# Substitutions in a minibinder against a cyclophilin-like protein

The target is a cyclophilin-like fold protein from Enterococcus casseliflavus.

Target sequence: MVITVGQQDFIAKFYENEASKHLINQMPFTLTMSDLNNNEKYYRFSENLPEMTTERPEIIHEGEIMSWNSHTLVLFYQTFTNPYGGYSRIGVIEDPAGLREAMGEEDVEVVFSLENTRE

Starting binder sequence: GVSFESEEEREEAERQRREIRARARRTLRLLKELGTDDEEEADEIIFALRIAAHKYLPQDEFAAIVREVAAQ

Structure prediction before any mutation:
Amino acid sequence: MVITVGQQDFIAKFYENEASKHLINQMPFTLTMSDLNNNEKYYRFSENLPEMTTERPEIIHEGEIMSWNSHTLVLFYQTFTNPYGGYSRIGVIEDPAGLREAMGEEDVEVVFSLENTRE
Amino acid sequence: GVSFESEEEREEAERQRREIRARARRTLRLLKELGTDDEEEADEIIFALRIAAHKYLPQDEFAAIVREVAAQ
């Protein structure tokens, strides 16, 4: 999977689960994602993703991709100790170098696509 | 616009931040006191509070309040 933020591409792997499959089947798609806490971008879907068991990860790492309560997609661009529940694992950016800078502090357009296609 | 920030503006911002922290703490304590056993509902309310406070409180300050209330 490729996640494009501005002019930068990031390689991600998506886990094998129903919500991840649902998202992969919709690729390519573009979301305008909102900033929260200066450590994550989120987008709330109008239709729920397939439901998944939720967890409360003690530490969330830069590059992690999660859903929140089956209706919100979250991209984390900073590592932090997490007090919040409601997350389910979707995937991870393999090399998040430059991700924080690409995300910025405001709303950002993020493109989710299958492997880099040439021409 | 560009402005010359004054000591008055800085002091007002600090006062507002303290007030927002106090309100967030009170709201989270009330949520805990209501005693909802529905973790999903509690998560939804906390998320809405994070969004409402986002422009006013740094991430670490809100998270610290959440941890503080959870430990009581």

Every structure and every effect on binding described here was predicted by computation, not measured.

1. The mutant F47I/F62L replaced aromatic residues in helices 2 and 3 of the binder with aliphatic ones. The starting design, which served as the reference, could not be placed reliably on the target, so neither residue had known contacts. The mutant was a poorer predicted binder. Its position was also uncertain, leaving no contacts to explain the loss.

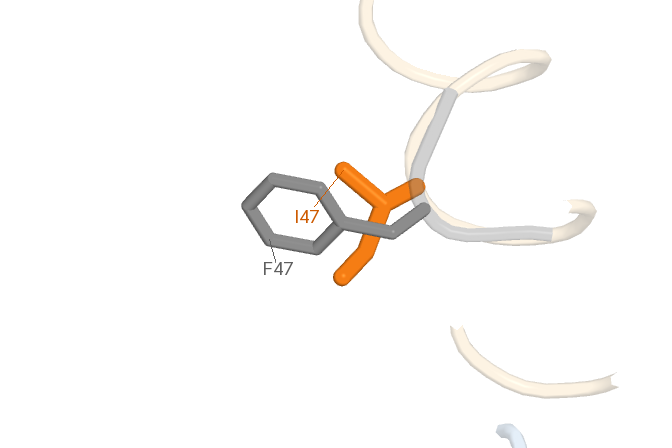
F47I with the old binder laid onto the new pose and no target residue near enough to draw; in close-ups, old side chains are gray, new ones orange and target residues blue. Here and below, any dashes link polar atoms that lie close in one sampled model; the discussion ignores those that don't recur across predictions.

2. E44K/H54R/Q59N reversed a charge and introduced an arginine in helix 2, and shortened an amide side chain in helix 3. Predicted binding was about the same as for the reference. With the binding mode still unresolved, this said little about what these positions needed.

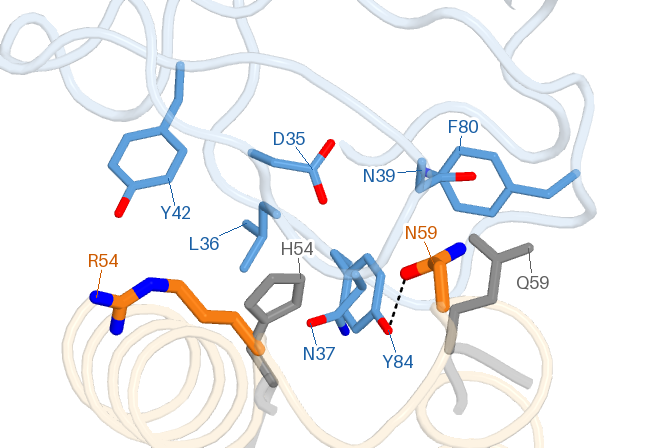
Q59N and H54R with target residues including Leu36, Asn37, Phe80 and Tyr84.

3. E40D/F47Y/F62R shortened an acidic side chain in helix 2, added a hydroxyl to the ring at 47 and put a charge in place of the ring at 62. The result was a poorer predicted binder. No dependable interface emerged to show why.

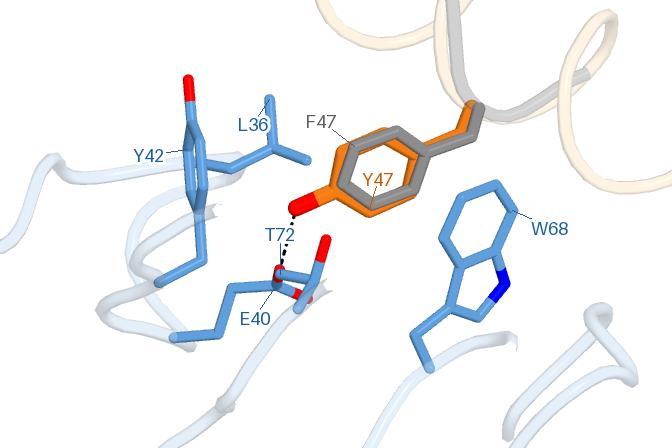
F47Y with target Leu36, Glu40, Tyr42, Trp68 and Thr72.

4. In F47L/R50L/A63M, two helix 2 residues became leucine and a small helix 3 residue became methionine. This mutant was a poorer predicted binder than the reference. The added aliphatic side chains did not settle it onto any one site.

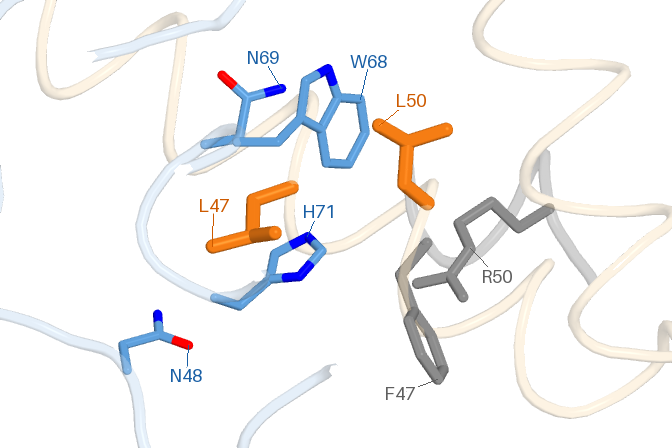
R50L and F47L with target Asn48, Trp68, Asn69 and His71, the old binder laid onto the new pose.

5. F47L/F62M/R67H exchanged the two phenylalanines for flexible nonpolar residues and a helix 3 arginine for histidine. It too was a poorer predicted binder with no reliable placement. All four poorer mutants so far lacked Phe47, which suggested a role for that ring, although it had never been changed alone.

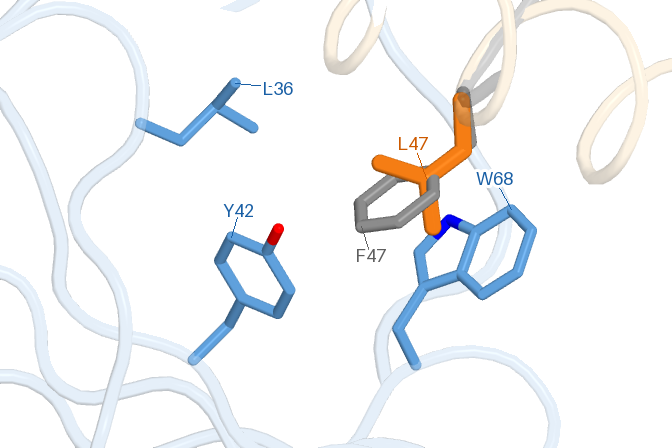
F47L with target Leu36, Tyr42 and Trp68.

6. D43N/Q59H/A70E neutralized an aspartate in helix 2 and added an imidazole ring and a carboxylate to helix 3, at positions with no established contacts. The mutant was a better predicted binder and became the reference, with all three substitutions carried forward.

A defined interface now appeared. Binder Asn43 lay against target Trp68 and Asn69 and hydrogen-bonded to the latter. Binder His59 hydrogen-bonded to target Asn37 and also contacted Phe80 and Tyr84, while binder Glu70 just reached target Arg56. Polar anchors on two helices may have fixed the orientation, but their separate contributions were unknown.

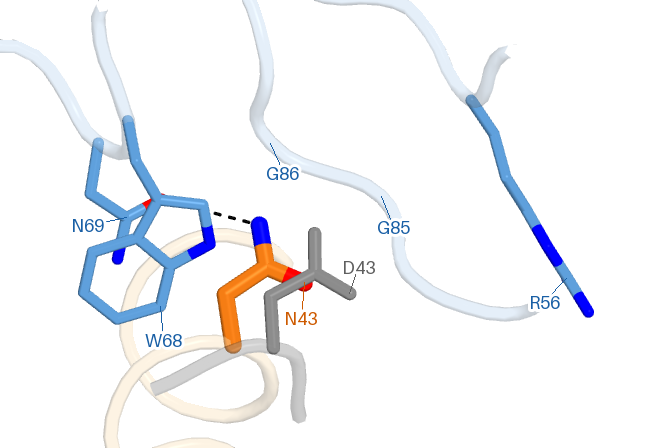
D43N with target Arg56, Trp68, Asn69, Gly85 and Gly86.

7. E44Q/F47L/H54P altered three contacts on helix 2. Binder Glu44 had formed a salt bridge with target Arg44, rested on Trp68 and hydrogen-bonded to Asn69 and His71. Binder Phe47 had sat against target Leu36, Tyr42 and Trp68, and His54 had touched target Leu36 and hydrogen-bonded to Asn37, including its backbone.

The mutant was a much poorer predicted binder and lost its defined position. Any of the three could have been responsible: glutamine cannot form a salt bridge, leucine offers less surface than a ring, and proline disrupts helices.

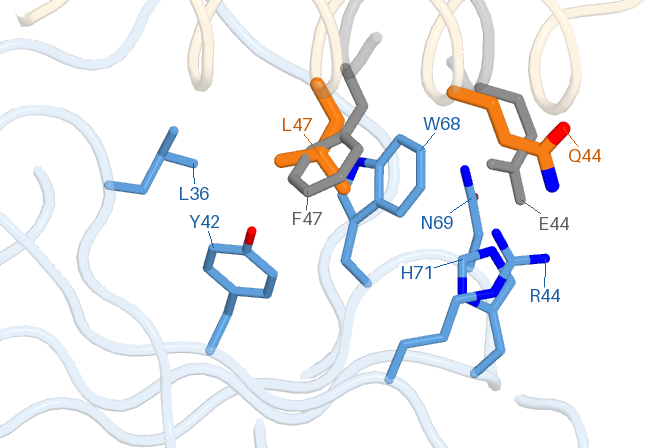
E44Q and F47L with target Leu36, Tyr42, Arg44, Trp68, Asn69 and His71.

8. N43M/R50Q/E70D changed binder Asn43, the partner of target Asn69, and Glu70, at the fringe of target Arg56. It also replaced binder Arg50, which had lain along target Leu36 and Tyr84 and formed a salt bridge with target Glu40. A poorer predicted binder resulted, with no trustworthy placement. Methionine could not reproduce the amide's hydrogen bonding, nor glutamine the arginine's charge, and either loss may have mattered.

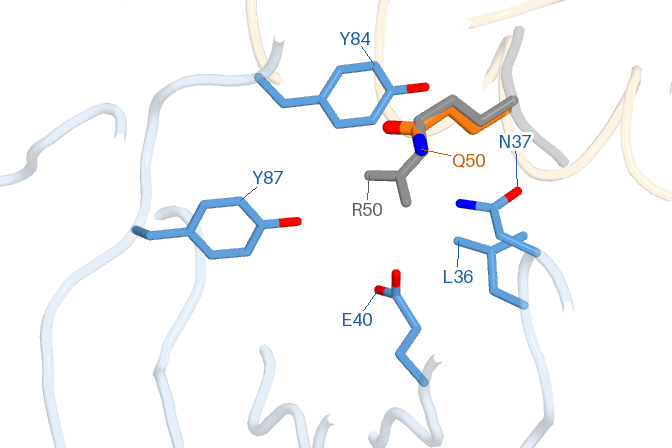
R50Q with target Leu36, Asn37, Glu40, Tyr84 and Tyr87.

9. I46D/A63G/V66A acted on the binder residues facing a target loop: Ile46 had touched Tyr84, and Ala63 and Val66 had touched Pro83. This was a much poorer predicted binder, and its interface was no longer defined. Proline and tyrosine present broad nonpolar surfaces, which a carboxylate and two smaller residues probably covered badly. Glycine may also have weakened helix 3.

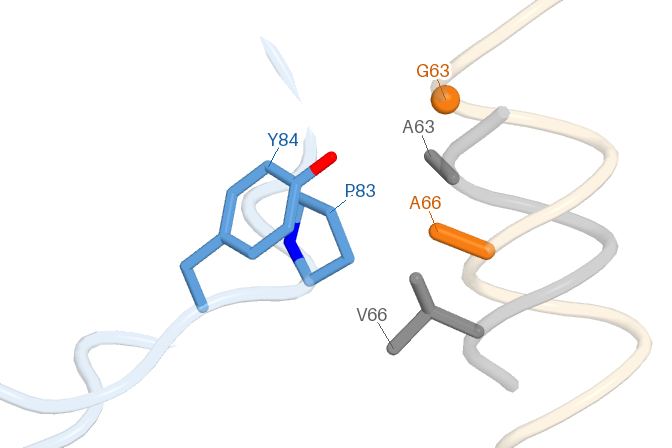
V66A and A63G with target Pro83 and Tyr84.

10. E44F/F47T/I51F rearranged the side chains along helix 2, where binder Glu44 had paired with target Arg44, Phe47 had met target Leu36, Tyr42 and Trp68, and Ile51 had leaned on target Leu36. The combination made a much poorer predicted binder that could not be positioned with confidence. The new rings evidently did not make up for the lost charge at 44 and the lost ring at 47, and the one at 51 may have crowded the target.

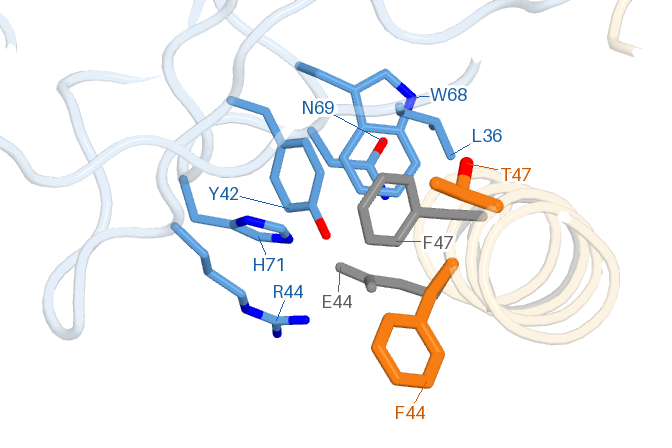
E44F and F47T with target Leu36, Tyr42, Arg44 and Trp68, the mutant laid onto the earlier design's pose.

11. R50E/F62K/V66M reversed the binder charge facing target Glu40, replaced the ring that had rested on target Tyr84, and lengthened the residue against target Pro83. The mutant proved a much poorer predicted binder, without a settled binding mode. In the reference geometry, the new glutamate would have faced another acid and the lysine would have brought charge to a nonpolar contact, both plausible penalties.

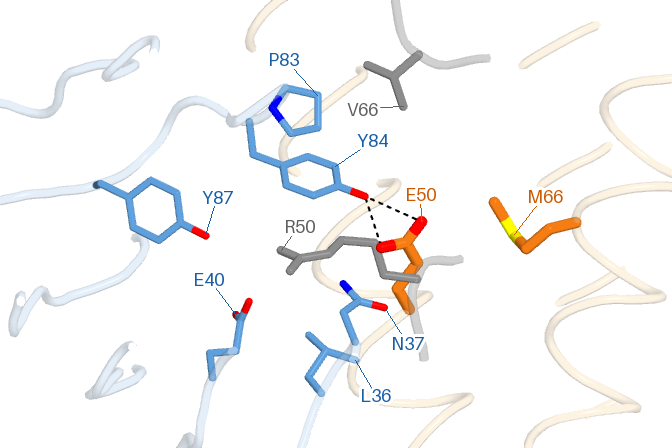
R50E and V66M with target Leu36, Glu40, Pro83 and Tyr84.

12. R50V/H59M/E70Q replaced the binder's partners for target Glu40, Asn37 and, marginally, Arg56. The outcome was a poorer predicted binder whose placement was uncertain. Valine lacked both the reach and the charge of arginine, and methionine was a poor substitute for a hydrogen-bonding histidine, so two polar links were probably lost together.

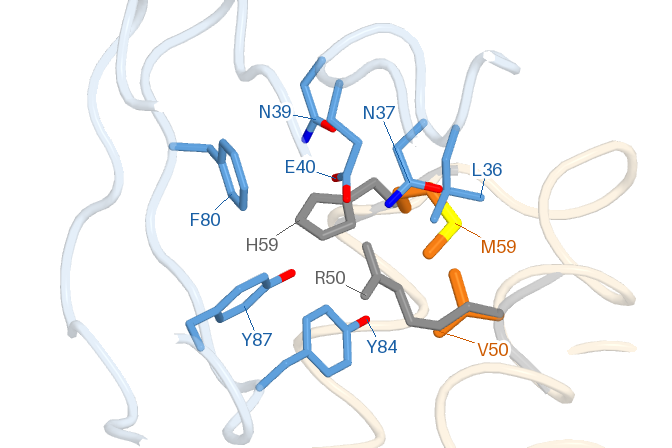
R50V and H59M with target Leu36, Asn37, Glu40, Phe80 and Tyr84.

13. H59D/F62L/E70R was confined to helix 3. Binder His59 had contacted target Asn37, Phe80 and Tyr84, Phe62 had contacted Tyr84, and Glu70 had grazed Arg56. The mutant was neither a better nor a poorer predicted binder, and the reference was kept.

Binder Asp59 hydrogen-bonded to target Asn37 and Tyr84, while Leu62 made only slight contact with Tyr84. Binder Arg70 hydrogen-bonded to the backbone of target Pro83 but lay against the like-charged Arg56. Elsewhere, binder Asn43 no longer packed against target Asn69, and His54 lost its bond to the target Asn37 backbone. Gains and losses may have cancelled.

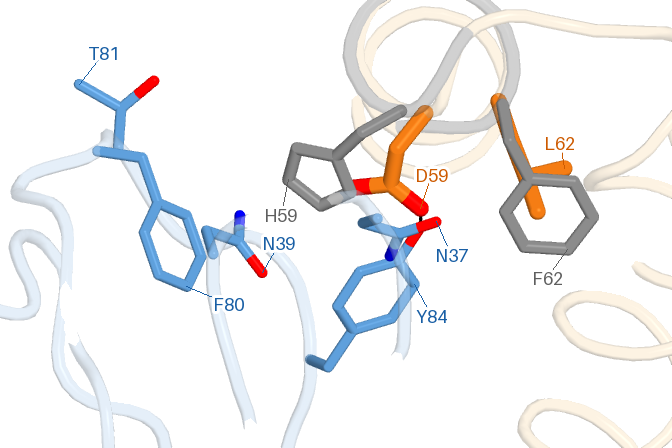
H59D and F62L with target Asn37, Asn39, Phe80, Thr81 and Tyr84.

14. E44F/H54L/V66W put hydrophobic residues in place of binder Glu44, the partner of target Arg44, Asn69 and His71, and His54, which had bonded to target Asn37. It also enlarged Val66, next to target Pro83. These changes gave a much poorer predicted binder with no clear position on the target. Nonpolar side chains could not satisfy those polar partners, and tryptophan may have been too bulky.

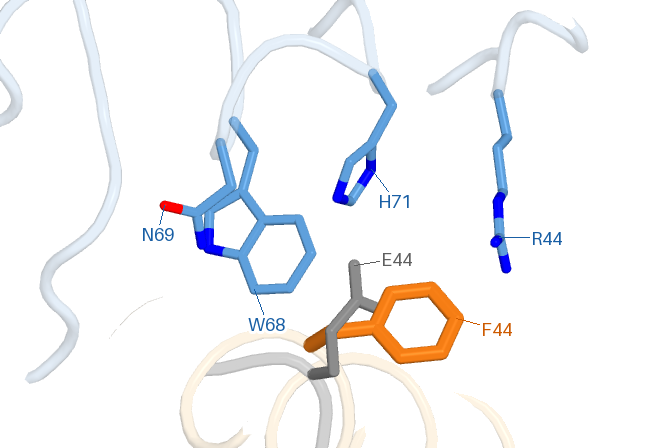
E44F with target Arg44, Trp68, Asn69 and His71.

15. I51V/D60E removed one carbon from binder Ile51, which had pressed on target Leu36, and added one to Asp60, a helix 3 residue with no persistent target contact. The mutant was a much better predicted binder, and both substitutions passed into the new reference.

Binder Val51 only brushed target Leu36, and Glu60 made no lasting contact. Binder His59 exchanged its hydrogen bond to target Asn37 for one to the backbone of Thr81. The smaller valine may have let the binder settle differently, and glutamate favors helices more than aspartate does, but the contacts did not clearly explain so large a gain.

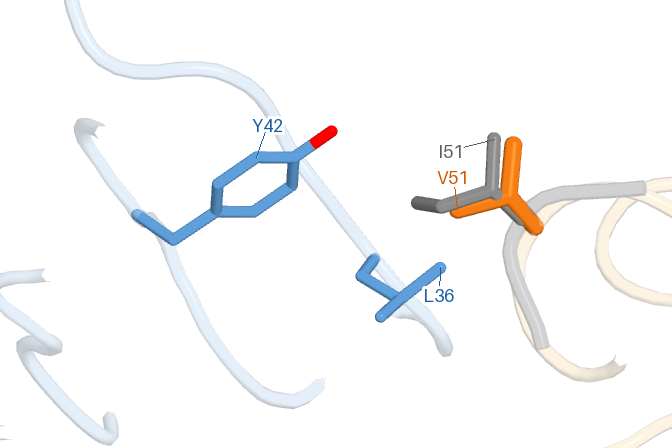
I51V with target Leu36 and Tyr42.

16. A13H/E19A/H54Q changed two helix 1 residues that had no regular contact with the target, together with binder His54, which had touched target Leu36 and hydrogen-bonded to the Asn37 backbone. A better predicted binder resulted, and it became the reference with all three substitutions.

Binder Gln54 kept both interactions, while His13 and Ala19 made no steady ones. A flexible amide may have suited the backbone bond, or helix 1 may have contributed indirectly; the unchanged contacts could not distinguish these explanations.

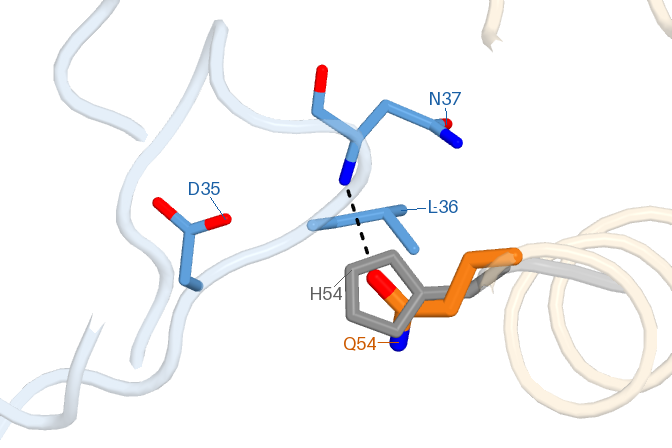
H54Q with target Asp35, Leu36 and Asn37.

17. F47I/Q54V/H59R removed the binder ring that had met target Leu36, Tyr42 and Trp68, and the amide that had bonded to the target Asn37 backbone. It also replaced binder His59, which had contacted target Asn37 and Phe80 and bonded to the Thr81 backbone. Compared with the reference, it was a much poorer predicted binder and had no reliable placement. Isoleucine probably filled the aromatic patch less well, valine had no side-chain hydrogen bond to offer, and arginine may have been too long.

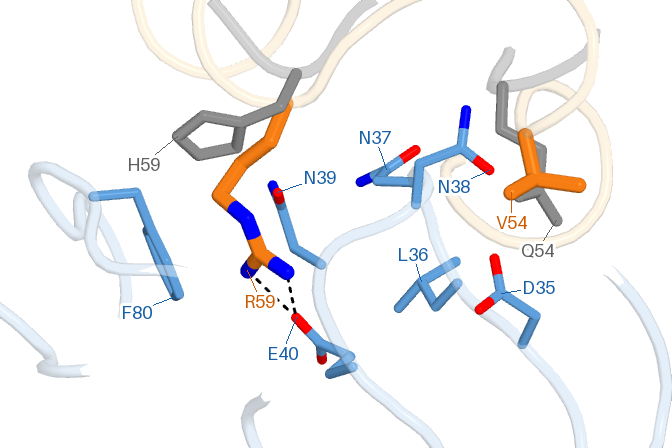
H59R and Q54V with target residues including Leu36, Asn37, Glu40 and Phe80.

18. L30A/L34E replaced two helix 1 leucines, neither of which had been in steady contact with the target. Predicted binding was essentially unchanged, and the reference was retained. The new residues also made no sustained contact, consistent with these positions lying outside the interface.

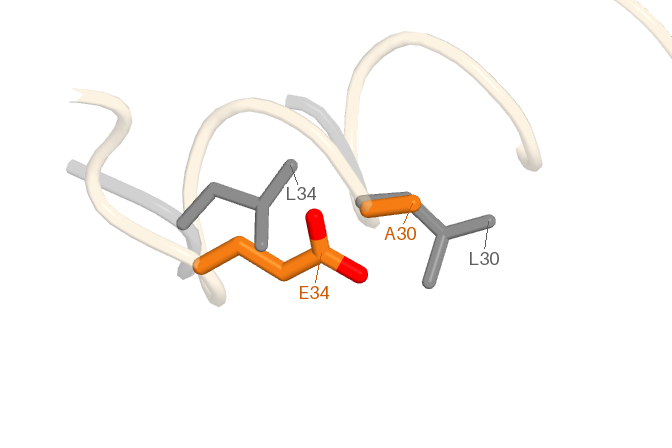
L30A and L34E, with no target residue near enough to draw.

The best design was mutant 16, which carried A13H/E19A/D43N/I51V/H54Q/Q59H/D60E/A70E. It was a much better predicted binder than the starting design and had a confidently modelled interface.

Final binder sequence: GVSFESEEEREEHERQRRAIRARARRTLRLLKELGTDDEEEANEIIFALRVAAQKYLPHEEFAAIVREVEAQ

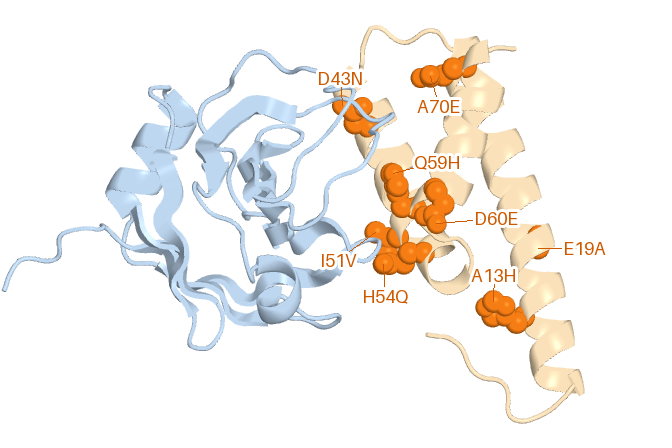
The final complex, with the target pale blue, the binder pale orange and side chains that differ from the start shown as orange spheres.

The predictions favored a binder that met this target with helices 2 and 3, although no substitution was tested alone. On helix 2, they favored phenylalanine at 47 against target Leu36, Tyr42 and Trp68; every mutant lacking it was a poorer predicted binder. Around it they favored glutamate at 44 for target Arg44, Asn69 and His71, arginine at 50 for target Glu40 and Asn37, and asparagine at 43 for target Asn69. Valine suited 51, and a hydrogen-bond donor such as glutamine suited 54, facing the target Asn37 backbone.

Against target Pro83 and Tyr84, the preferred binder surface was nonpolar: Ile46, Phe62, Ala63 and Val66, with leucine tolerated at 62 in one combination. Position 59 favored a compact hydrogen-bonding residue, with histidine retained and aspartate tolerated in that same mutant. In the final model, binder Arg67 also hydrogen-bonded to target Thr81, and Glu70 formed a salt bridge with target Arg56, though that charge did not appear essential.

The predictions argued against losing the ring at 47, removing the charges at 44 and 50, placing nonpolar residues at 43, 54 or 59, and introducing charge at 46 or 62. Large side chains at 51 and changes of size at 63 or 66 also appeared only in poorer predicted binders.